Mutational analysis of a minibinder against a DUF937 protein

The target was a DUF937 domain-containing protein from Thermaceae.

Target sequence: MGMLDDLLKGAAGAGLVAVATKLINDNGGLGGLMDKFQKGGLGAVFGSWVSTGQNQPVSPDQVQQIVGSDQIAQIAAKLGLPADQVVAHLSQLLPQVVDKLTPNGQVSQASQEVDPNVIHQMLSQS

Starting binder sequence: SPEEEAAFLYAILRGFLQALLEGFRRAMRRMRSARARRRLRRDVLRHLRAMRRRDRRAEGGGSAEMDALFARYIRRIEAVP

All structures and effects on binding described here were computed rather than measured.

The variant A11→E/I12→R/G15→W, on binder helix 1, was predicted to bind far worse than the starting design. I12 had rested against target G15, V19, I75 and L79, and arginine kept only V19 and L79. W15 gained a hydrogen bond to target N117, while E11 made no stable contact. Placing a charge on a nonpolar patch may have outweighed the new bond.

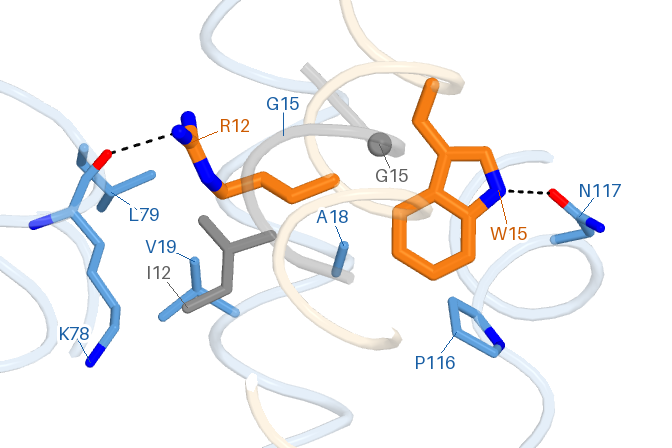
I12→R and G15→W near target V19, L79 and N117, with old side chains in gray, new ones in orange and target residues in blue. In every panel, a dashed line is a polar contact in that particular model; the discussion ignores those that don't recur across predictions.

I12→V/G15→F/M66→Q scored above the starting design and became the parent. Valine gave up target I75 but stayed against G15, V19 and L79. Where glycine had only grazed target A14, the F15 ring reached A18, P116 and N117. On helix 3, Q66 replaced a marginal contact with a hydrogen bond to target K78. Either addition could have contributed.

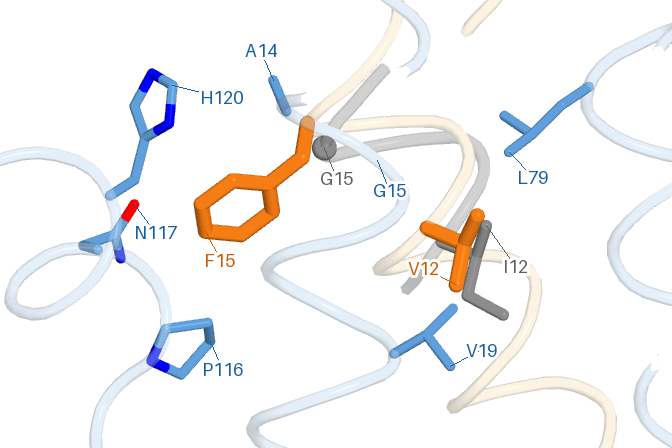
I12→V and G15→F with target G15, V19, L79, P116 and N117.

F15→S/F24→V/V44→L left predicted binding about the same, and the parent was kept. Serine lost the ring's contacts with target A18, P116 and N117, and V24 drew back from target L7. On helix 2, however, L44 and L40 both engaged target L4, which may have offset those losses.

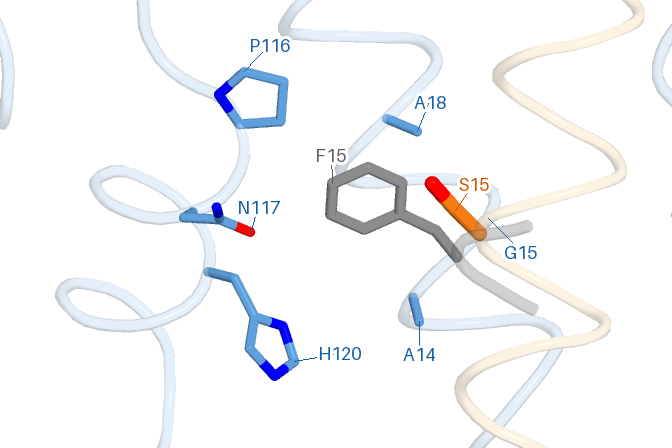
F15→S with target A18, P116 and N117.

The calculation disfavored L9→M/L13→F/R54→E. M9 added target I75 to leucine's contacts with Q74 and K78, and F13 lay against K78 as L13 had. On helix 2, E54 lost only a faint contact with target G80. These contacts did not explain the decline.

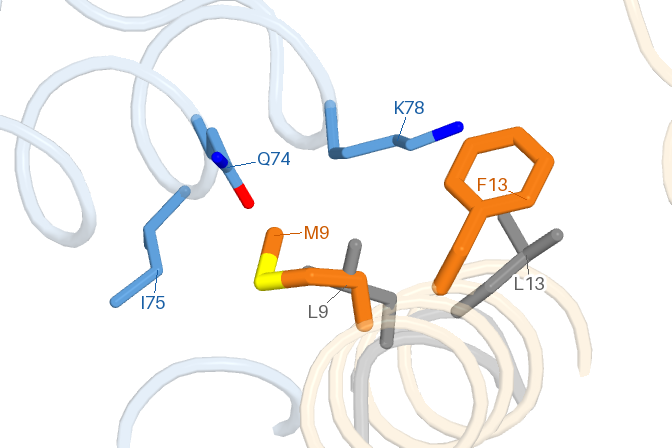
L9→M and L13→F with target Q74, I75 and K78.

For F8→I/F16→K/A19→I, the predicted effect was strongly negative, and the binder could not be placed reliably. In the parent, F8 covered target V19, K22, Q71 and I75, F16 covered target A11, A12 and L79, and A19 sat against target A11. Removing both rings, adding a charge among nonpolar residues and enlarging a close-fitting alanine were all plausible causes.

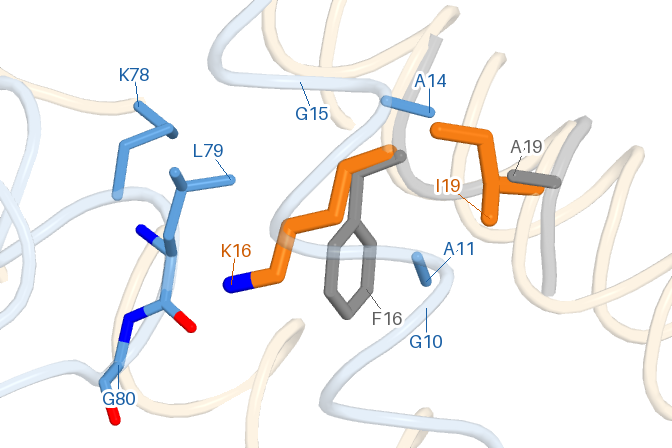
F16→K and A19→I near target A11, A14 and L79, with the variant laid onto the parent's pose.

F8→S/F16→L/D43→W also scored far below the parent, with an uncertain binding mode. D43, on helix 2, had been at the fringe of target L4. The same two rings were removed, this time without adding a charge, suggesting that at least one supplied important packing, although the bulky tryptophan could also have interfered.

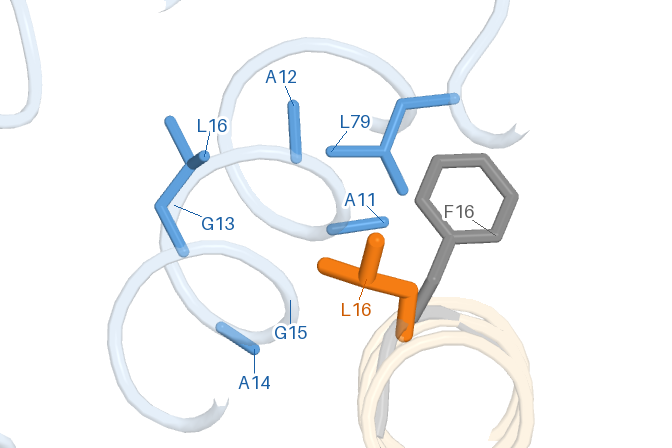
F16→L near target A11, A12 and L79, with the variant superimposed on the parent's pose.

L13→K/R14→K/A19→S was predicted to diminish binding sharply. L13 had lain along target K78, whereas K13 made no lasting contact, possibly because the two lysines repelled each other. Position 14 stayed off the interface, and S19 still met target A11. Elsewhere, F8 lost target Q71 and I75 and L20 lost target A11, suggesting a wider disturbance along helix 1.

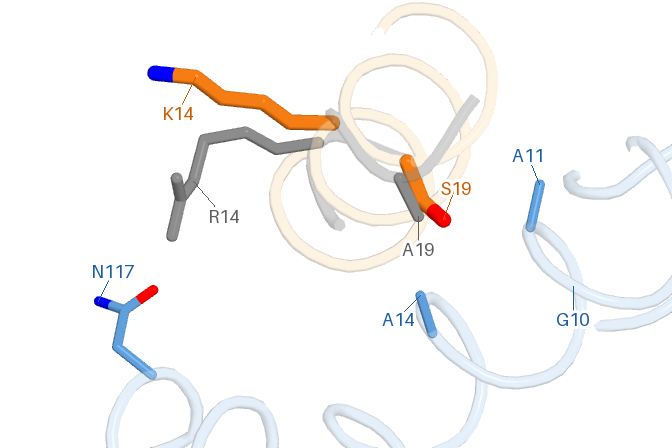
A19→S and R14→K with target A11, A14 and N117.

The single mutation V12→A scored level with the parent and was not retained. Alanine only brushed target G15, V19 and L79, where valine had fitted closely, and contacts from L20 to target A11 and M31 to target M3 lapsed. Position 12 apparently tolerated a smaller nonpolar side chain.

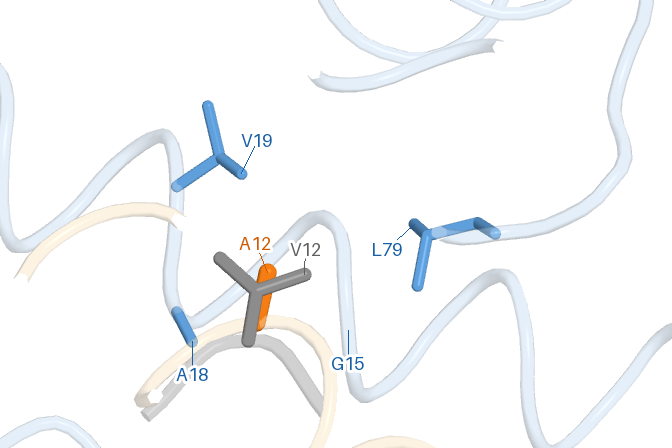
V12→A with target G15, V19 and L79.

E5→K/L9→P/F15→M was predicted to bind worse. K5 lost glutamate's hydrogen bond to target Q74 and lay near target K22, a like charge. P9 gave up Q74 and most of its contact with K78, and proline may also have distorted helix 1. M15 kept the ring's partners and added target A14 and H120, so the other two mutations were the likelier causes.

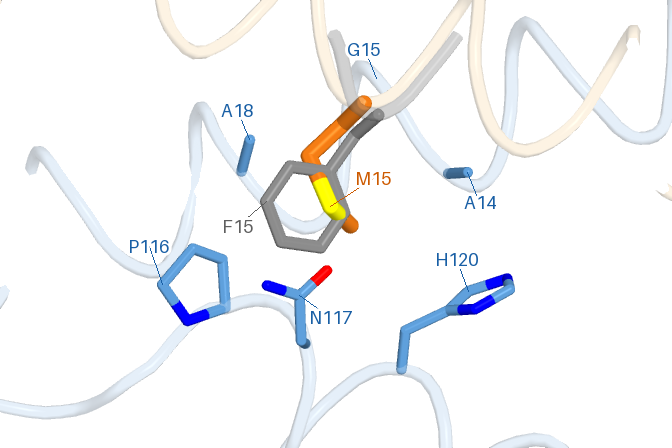
F15→M with target A14, A18, P116, N117 and H120.

On its own, L9→M had no appreciable predicted effect, and leucine was kept. Methionine again touched target I75 as well as Q74 and K78. The earlier decline therefore probably involved L13→F or R54→E.

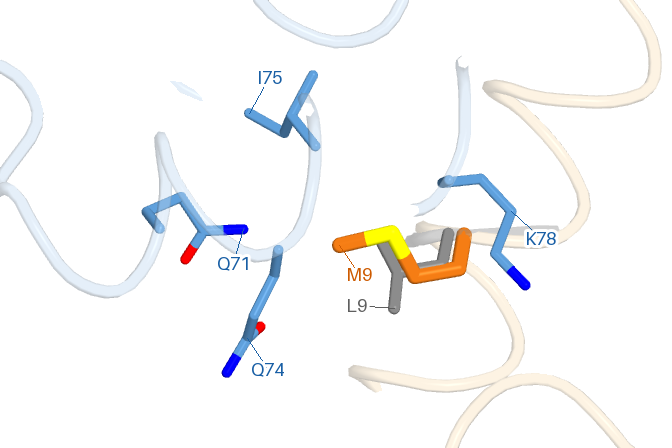
L9→M with target Q74, I75 and K78.

R14→I/V44→F/D55→S was heavily disfavored by the calculation, which found no dependable placement for the binder. R14 had made no stable target contact, V44 had lightly touched target L4 and L7, and D55 on helix 2 had formed a salt bridge with target K78. Serine could not supply that charge pairing, and phenylalanine may have been too large at position 44.

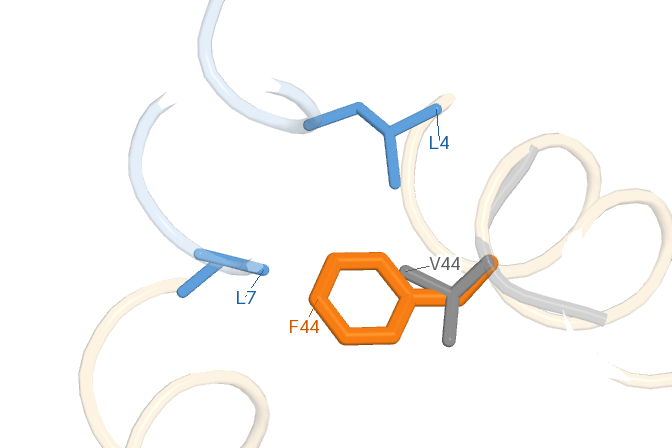
V44→F near target L4 and L7, with the variant overlaid on the parent's pose.

The predicted effect of D43→M was neutral, so the parent stood. Methionine made a nonpolar contact with target L4, which aspartate had only skimmed, but F24 lost target L7. One contact may simply have been traded for another.

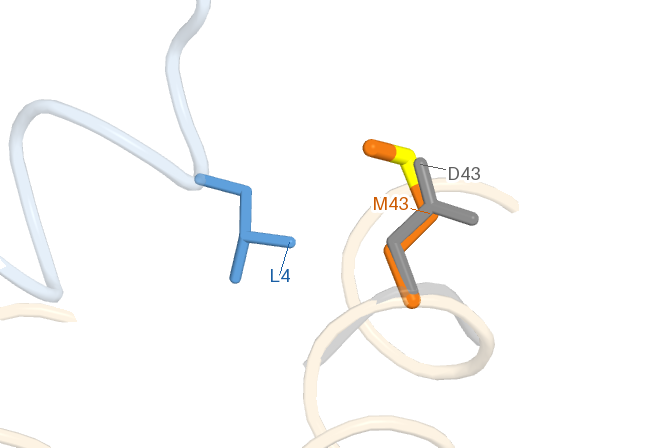
D43→M with target L4.

A19→G was predicted to boost binding and was carried forward. Alanine had pressed against target A11, while glycine only grazed target A11 and A14. Farther along the helix, E5 made additional contact with target Q74. Although glycine usually costs helix stability, removing the methyl group may have let helix 1 settle better against these small target residues.

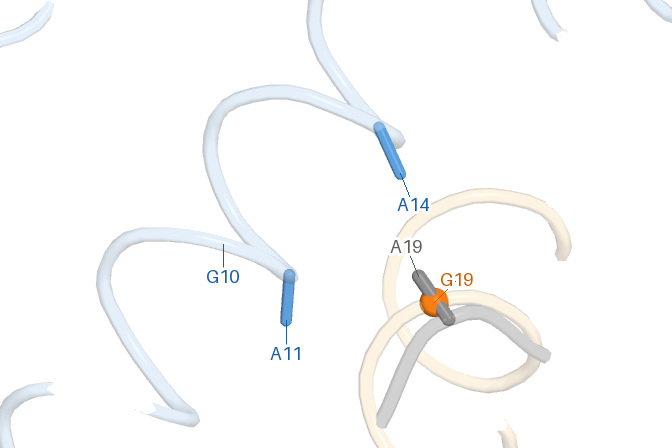
A19→G with target G10, A11 and A14.

E5→Q/F8→Y/A11→E was favored by the calculation and became the new parent. Q5 kept the hydrogen bond to target Q74 and added one to Q71, consistent with an amide's ability to both donate and accept. Y8 retained target V19 and K22 but released Q71 and I75, while L9 picked up I75. E11, like alanine, remained at the edge of target A18. No mutation could be credited alone, but the tolerance of E11 here pointed to R12 or W15 as the problem in the first variant.

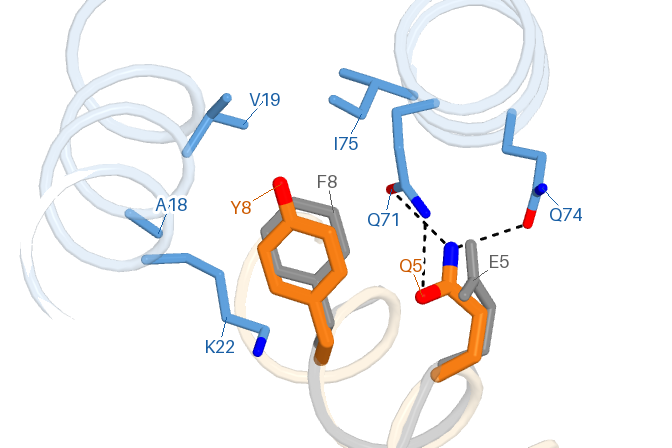
F8→Y and E5→Q with target V19, K22, Q71 and Q74.

L13→Y/L20→M/V44→F fell far below this parent in predicted binding. Y13 kept target K78 and added L79, but M20 lost leucine's contact with target L7 and most of that with target A11. F44 only brushed L7. F24 also lost L7, Q5 its bond to target Q71, and L9 its contact with target I75. The larger rings may have shifted the binder, and V44→F had now appeared in two strongly disfavored variants.

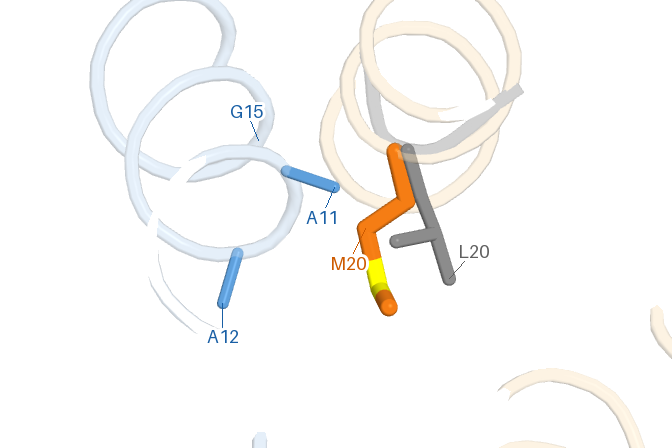
L20→M near target A11, A12 and G15, with the parent binder laid onto the new pose.

A large predicted loss followed F15→K/F16→L/E22→K, all on helix 1. K15 kept target A18 and P116 but not N117, L16 kept target A11 and L79 but not A12, and K22 lost the hydrogen bond from glutamate to target H120. Contacts from Q5 to target Q71, L9 to I75 and M51 to L79 also disappeared, suggesting a generally looser interface.

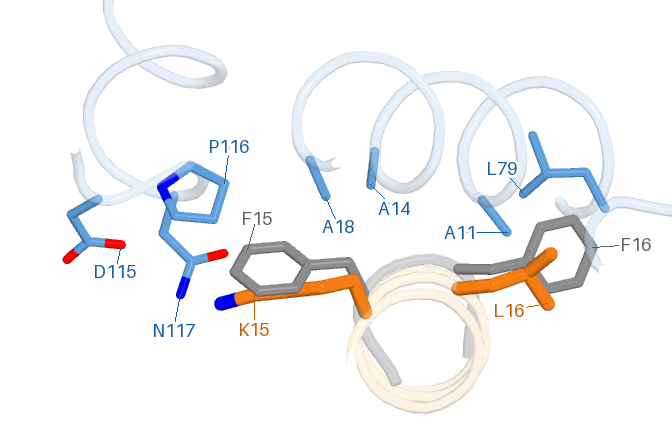
F15→K and F16→L with target A11, A18, L79, P116 and N117.

V12→D/F16→Y/E22→I was predicted to bind much worse, and its position on the target was unresolved. Aspartate put a charge where valine had met target V19 and L79, tyrosine added a hydroxyl to the ring that had faced target A11, A12 and L79, and isoleucine could not hydrogen-bond to target H120. Burying polar groups on this nonpolar surface was a likely penalty.

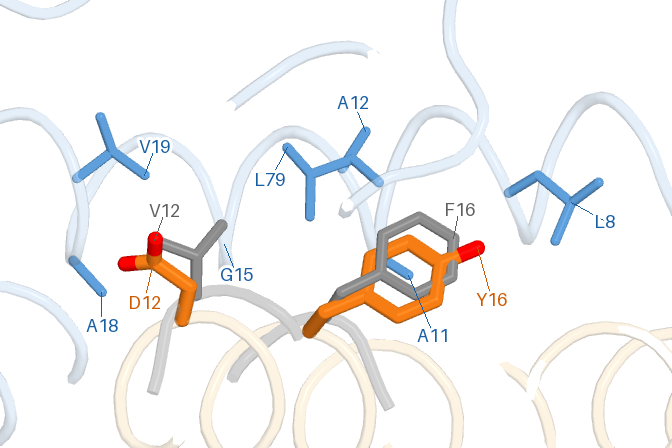
F16→Y and V12→D with target A11, A12, V19 and L79.

F16→L/R54→K/Q66→N scored below the parent. L16 again failed to reach target A12, and L9 and M51 again lost target I75 and L79, respectively. The shorter N66 lost glutamine's hydrogen bond to target K78, and K54 lost a marginal contact with target G80. The recurring losses suggested that leucine filled position 16 less well than phenylalanine.

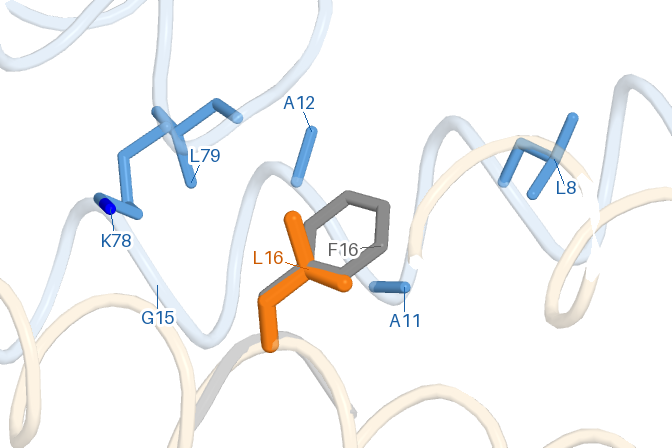
F16→L with target A11, A12 and L79.

The best design carried E5→Q/F8→Y/A11→E/I12→V/G15→F/A19→G/M66→Q. It was predicted to bind far better than the starting design, and its interface was modelled with confidence.

Final binder sequence: SPEEQAAYLYEVLRFFLQGLLEGFRRAMRRMRSARARRRLRRDVLRHLRAMRRRDRRAEGGGSAEQDALFARYIRRIEAVP

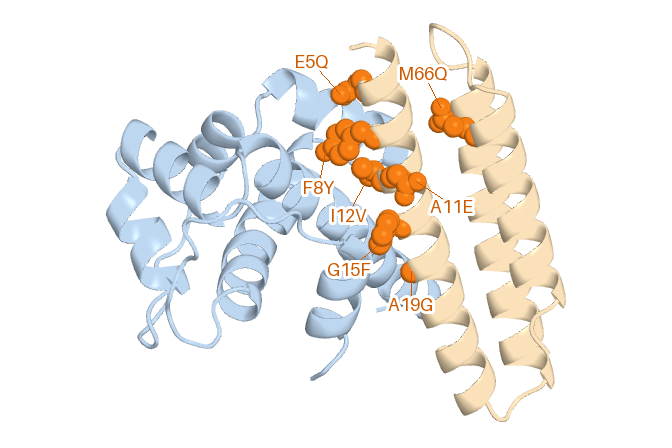
The final complex, with the target in pale blue, the binder in pale orange and side chains that differ from the start as orange spheres.

Overall, the predictions favored a largely nonpolar face on binder helix 1. It carried an aromatic ring at position 8 against target V19 and K22, a small nonpolar residue at 12 against V19 and L79, and phenylalanine at 16 against target A11, A12 and L79. Leucines at 9 and 13 lay along target K78, while L20, F24 and L40 covered target L7. Phenylalanine at 15 reached target P116, though that position appeared more forgiving. Glycine at 19 was the only gain traced to a single mutation.

Around this face, the favored design paired binder Q5 with target Q71 and Q74, E22 with H120, and D55 and Q66 with K78. The predictions argued against charges at 12 or 13, any tested replacement of F16, proline at 9, phenylalanine at 44 and loss of these polar partners, although each was tested only alongside other mutations. Extra nonpolar contact from methionine at 9 or 43 brought no predicted benefit.